A helical minibinder for a DUF5666 domain protein

A tyrosine sits in a loop of the target, a DUF5666 domain-containing protein from Pseudomonadota, with an arginine just before it and a proline and an aspartate just after. This loop, a neighboring helix and another loop bearing an asparagine made up much of the site facing a 90-residue minibinder. All structures and effects on binding described here were computed, and none was tested experimentally.

Target sequence: MKTTIVTAIAAFSLGSALAFAHHGGSMYPRDREVVLEDAVVVEFMFVNPHARLRFTWVDEAGLEAEWEGELSGSNELVRSRIYPDLVAAGDRITVKGYPHDSVPRNMRLISITFPDGREVPLP

Starting binder: QLEELYERASPADQRFVDREYRQYLRIYERYARRGQPERFKRAFYRLNDEFLEELFRRPRRDGRSRRILLEILYYFILFMYYLYDYYFGQ

The binder met the site mainly through helices 3 and 4, and also touched the target's hydrophobic N-terminal stretch. Each round swapped one or two binder residues and compared the result with the parent, the best design up to that point.

Round 1 made the swaps L52I+Y81D, and the calculation favored them. In helix 4, Y81 had leaned on target F20 and R79 and hydrogen-bonded to E76. The aspartate gave these up for a salt bridge to R79, a natural partner for a carboxylate. In helix 3, isoleucine at 52 kept the leucine's contact with target F46 but lost V78. The salt bridge may explain the gain, though neither swap was tested alone. Both entered the parent.

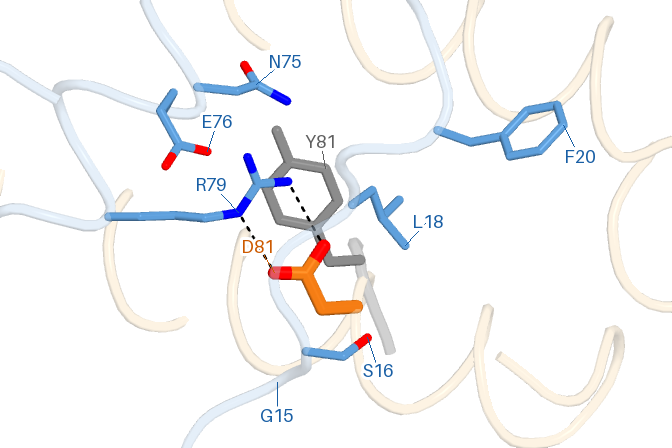
Y81D near target F20, E76 and R79, with the old side chain in gray, the new one in orange and target residues in blue. In every panel, a dashed line is a polar contact in that particular model; only those that persist from model to model count as bonds in the text.

Round 2 tried L70H+F76L, which ranked far worse and yielded no reliable model of the complex. Both positions lie in helix 4, where L70 had rested against target Y83 and P84, and F76 against target I9. A more polar histidine may have suited the tyrosine and proline rings poorly, or the smaller leucine may have left a gap. The parent was kept.

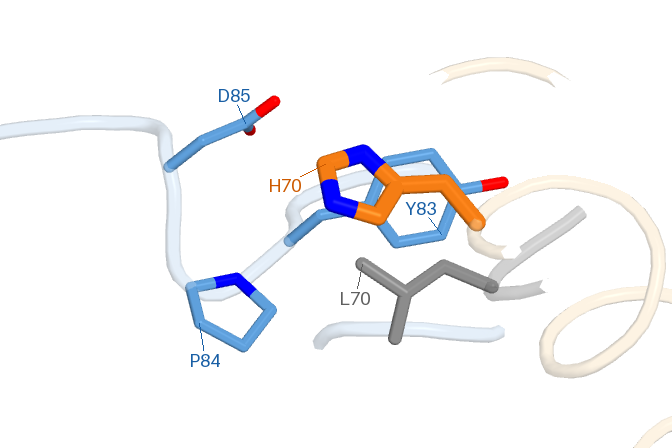
L70H overlaid on the parent's pose, beside target Y83, P84 and D85.

In round 3, R67N+Y75L left the prediction about unchanged. R67, in helix 4, had lain against target Y83 and formed a salt bridge with target D85, whereas Y75 had only grazed I9 and R81. Neither replacement held a lasting contact. The salt bridge thus seemed dispensable here, perhaps offset by new contacts from helix 3 to target P49, P84 and D85. The swaps were not retained.

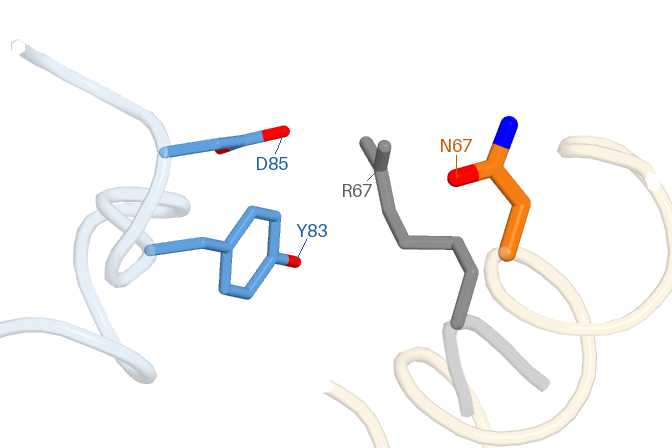
R67N beside target Y83 and D85.

Round 4 introduced L70Y alone, and it came out ahead in the prediction. The leucine had touched target Y83 and P84, and the tyrosine kept both while reaching target D85 as well. An aromatic ring offers a broad face to proline and tyrosine, and its hydroxyl is compatible with a polar edge, so it probably covered this loop more fully. Y70 was carried forward.

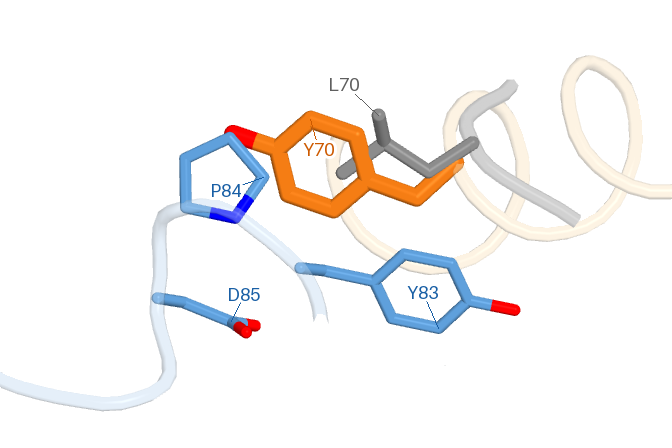
L70Y beside target Y83, P84 and D85.

The swaps of round 5, R67M+L73F, were strongly disfavored by the calculation. Methionine still touched target Y83 but could not pair with target D85. Phenylalanine, further along helix 4, met target V78 as the leucine had. Elsewhere, binder Y45 and D49 lost backbone-involving hydrogen bonds to target N48, and binder I77 left N75. Since the salt bridge had been lost harmlessly in round 3, crowding by the larger F73 is the likelier cause, although it was not isolated. The parent stood.

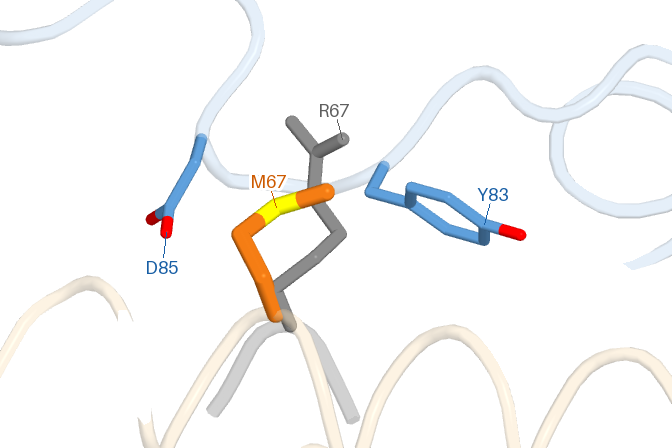
R67M beside target Y83 and D85.

Round 6 combined D49F+Y74L, and by the model this variant was much less likely to bind, with no dependable placement on the target. D49, in helix 3, had touched target V47 and hydrogen-bonded to S74 and to both the backbone and side chain of target N48. A phenyl ring cannot accept such bonds. Y74, in helix 4, had spread across target V78, R79 and R81, a span that leucine would struggle to cover. Either loss could have been responsible, and both swaps were dropped.

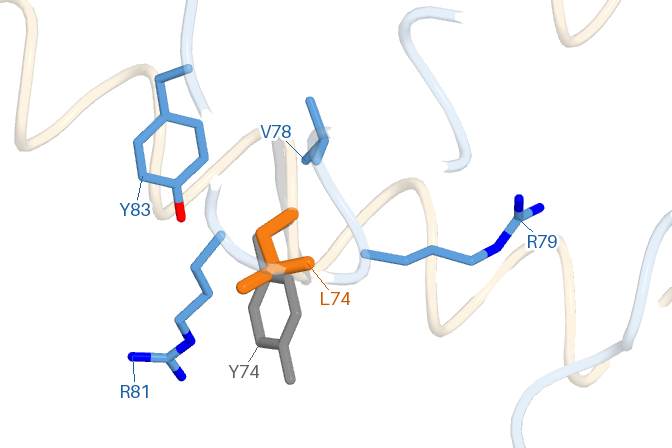
Y74L overlaid on the parent's pose, near target V78, R79, R81 and Y83.

With Y45S+Y74E, round 7 ranked far worse, and the complex again could not be modeled with confidence. Y45, in helix 3, had lain against target N48 and N75, where serine would offer little surface. Glutamate at 74 might seem a good match for target R79 and R81, but arginines also pack well against aromatic rings, and the neighboring V78 is nonpolar. Charge may have been a poor substitute for the ring, though the serine could share the blame. Neither was kept.

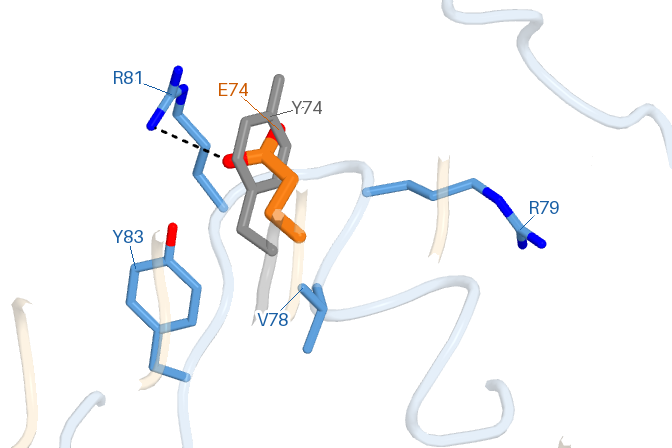
Y74E near target V78, R79, R81 and Y83.

Round 8 tested I77F, which was predicted to be severely damaging. I77, in helix 4, had nestled among N75, V78 and R79 of the target helix, and no trustworthy pose was found for the variant. Both side chains are hydrophobic, so shape is the probable explanation: a long, rigid ring may not fit where a compact, branched residue did. The isoleucine stayed.

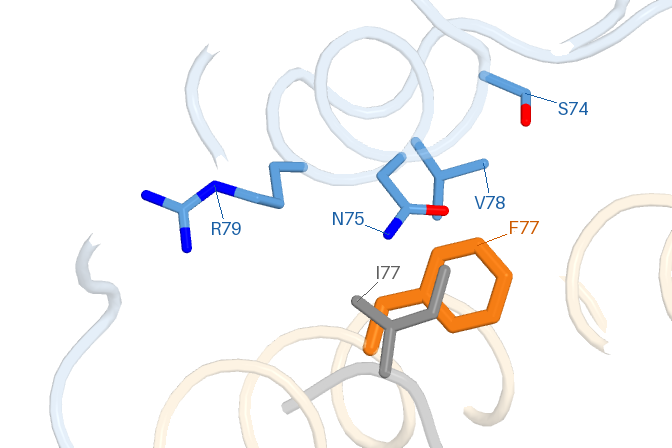
I77F near target S74, N75, V78 and R79.

In round 9, Y45D was predicted to be advantageous. The aspartate preserved the tyrosine's backbone hydrogen bond and packing with target N48, and it replaced simple contact with target N75 by a hydrogen bond. Binder N48 and I77 lost some packing against N75, but a carboxylate accepting a bond from that amide apparently outweighed this. Position 45 evidently did not need a ring, and D45 joined the parent.

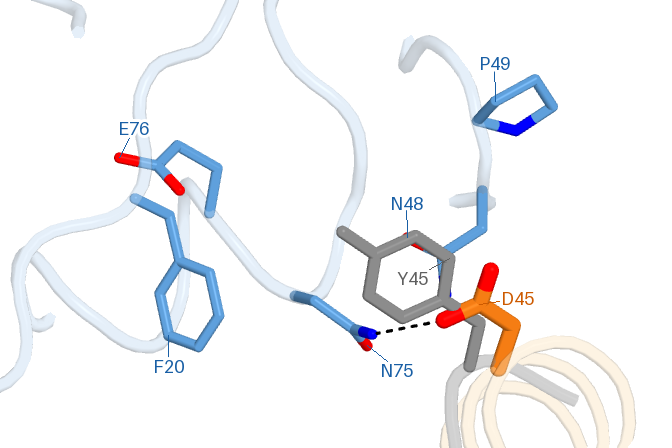
Y45D near target N48, P49 and N75.

Round 10 paired N48G+D85Y, both on the binder, and ranked better. Binder N48, in helix 3, had hydrogen-bonded to target N75, which the glycine only brushed. Position 85, in helix 4, went from skimming target L18 to having no persistent partner. Meanwhile binder F44 gained a backbone hydrogen bond to N75, I77 regained its contact there, and F79 reached target I9, although D49 lost its bond to S74. Removing a side chain may have let the target helix settle closer, but the two swaps cannot be separated. Both were adopted.

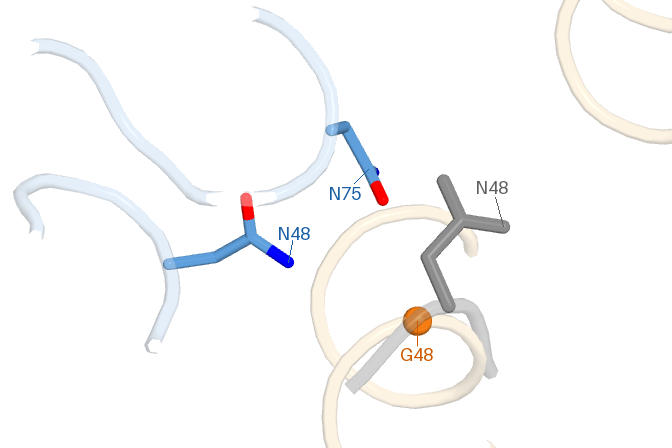
Binder N48G near target N48 and N75.

Round 11 brought Q14R+R58S, which made the design more likely to bind, by the model. Neither position 14, in helix 2, nor position 58, in a loop, touched the target consistently before or after. The pose shifted, and binder L2, Y21 and F76 all let go of target I9. The contacts do not explain the improvement. This variant became the parent.

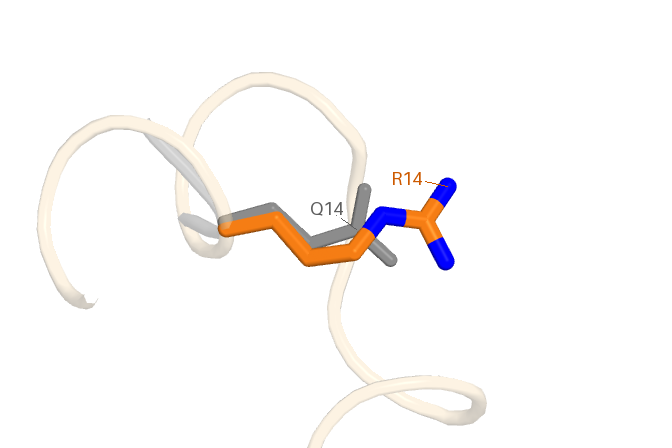
Q14R, with the old binder overlaid on the new pose and no target residue near enough to be drawn.

In round 12, D49W+Y85F came out far behind in the prediction. Tryptophan replaced the aspartate's hydrogen bonds to target N48 with glancing contacts at F46, V47, N48 and S74. The pose moved, and binder D45 no longer packed against target N48. Y85, which by now rested on target A11, gave way to a phenylalanine that scarcely reached L18. As in round 6, a bulky ring at 49 probably suited this polar loop badly, though it again had a companion swap. The parent was unchanged.

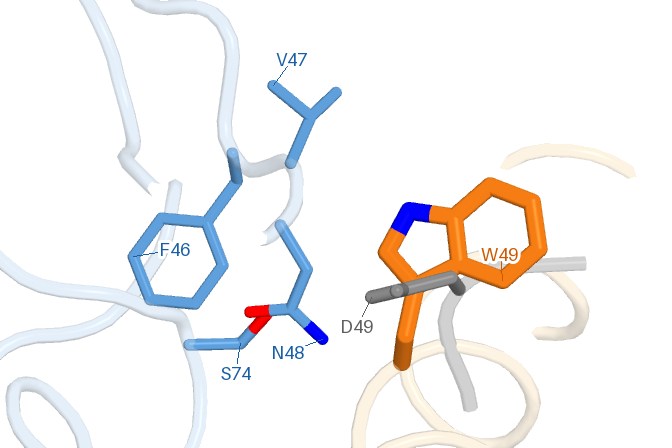
D49W near target F46, V47, N48 and S74.

Round 13 applied I52K+Y70I, which the calculation heavily disfavored, leaving no credible binding pose. I52 had bridged target F46 and P84, a nonpolar patch where a lysine's charge would be costly to bury. Y70 had covered target Y83 and P84, and isoleucine has neither its reach nor its flat face. Both swaps plausibly disturbed the packing around the same proline, and both were discarded.

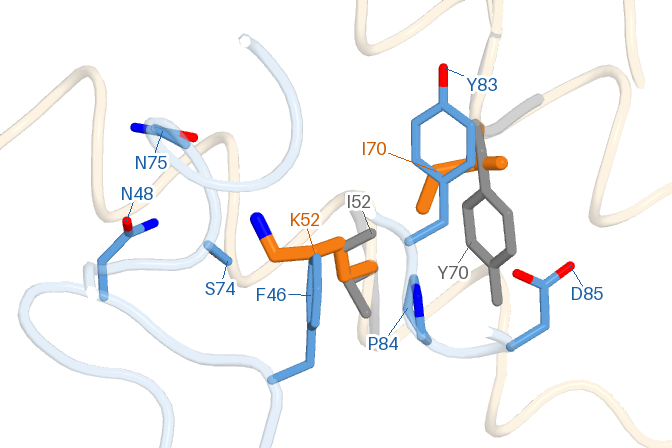
I52K+Y70I overlaid on the parent's pose, near target F46, Y83, P84 and D85.

Round 14 restored the original leucine with Y70L, and the design ranked far worse. Leucine touched target Y83 and P84 just as the tyrosine had, but the binder shifted. D45 lost its hold on target N48 and exchanged its hydrogen bond to N75 for one involving backbone, D49 bonded to N75, and binder K41 came close to the like-charged target R79. Together with round 4, this suggests that the ring helped seat the whole binder. Y70 remained.

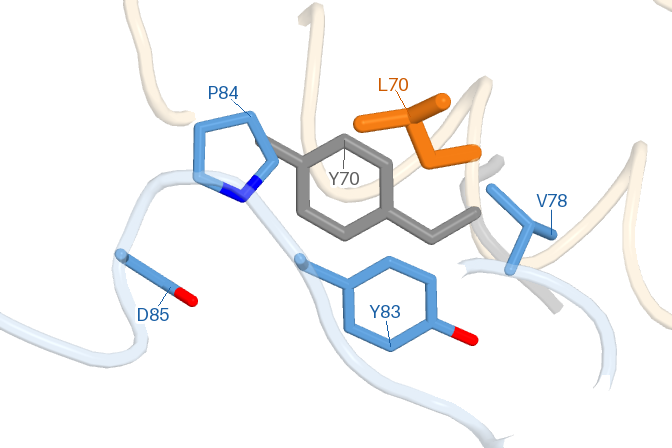
Y70L near target V78, Y83, P84 and D85.

The swap in round 15, F44Y, was predicted to be highly damaging. F44, in helix 3, had made a backbone hydrogen bond to target N75, whereas the tyrosine lacked it and merely skirted R79. The pose changed, D49 lost its bond to the backbone of target N48, and binder K41 again approached R79. The added hydroxyl may have found no room, displacing the helix and bringing positive charges together. The phenylalanine was retained.

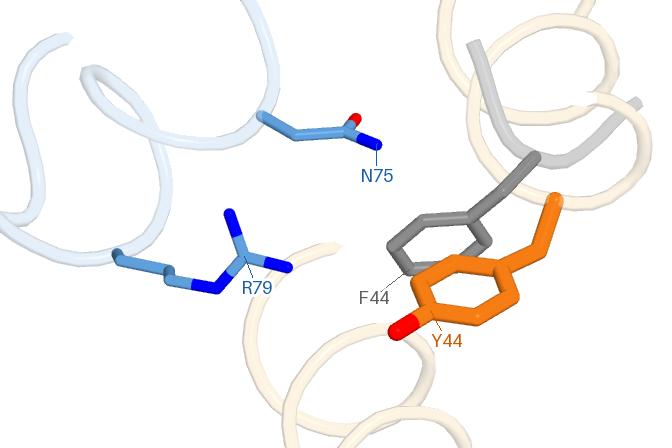
F44Y near target N75 and R79.

Round 16 examined D45H+D49A, a pair much less likely to bind, by the model. Both aspartates had hydrogen-bonded to target N48, and D45 to N75 as well. Histidine only packed against N75, alanine made faint contact with target N48 and S74, and the binder moved. New contacts from F56 and Y70 to target P84 and D85 did not compensate for what was probably the loss of a polar anchor. The parent was kept.

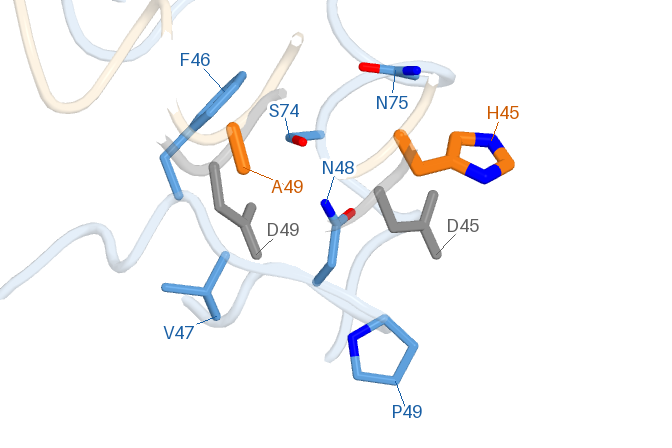
D45H+D49A near target V47, N48, S74 and N75.

The best design overall was that of round 11, carrying Q14R+Y45D+N48G+L52I+R58S+L70Y+Y81D+D85Y. It ranked far better than the start, and its interface was predicted with confidence.

Final binder: QLEELYERASPADRRFVDREYRQYLRIYERYARRGQPERFKRAFDRLGDEFIEELFRSPRRDGRSRRILYEILYYFILFMDYLYYYYFGQ

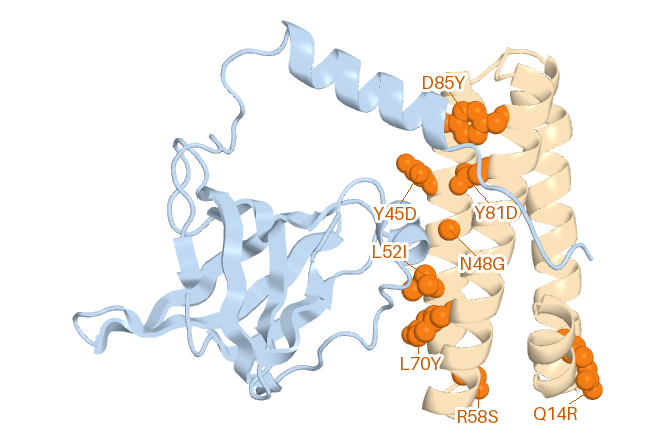
The final complex, with the target in pale blue, the binder in pale orange and side chains that differ from the start as orange spheres.

For this target, the predictions favor a polar anchor on binder helix 3 and closely fitted packing along helix 4. Aspartates at binder positions 45 and 49 hydrogen-bond to target N48, the former also to N75, with phenylalanine at 44 and glycine at 48 alongside. Tyrosine at 70 suits target Y83 and P84, and isoleucine at 77 suits the target helix around V78. With less direct evidence, the models favor aliphatic residues at 52 and 73, tyrosine at 74 across V78, R79 and R81, and aspartate at 81 opposite R79. Binder E71 also pairs with target R81 but was never varied, while the salt bridge from R67 appeared optional. The calculations argue against a ring at 77, a hydroxyl at 44 and a return to leucine at 70. On the evidence of paired swaps, they also discourage bulk at 49 or 73, a positive charge at 52 and removal of the ring at 74.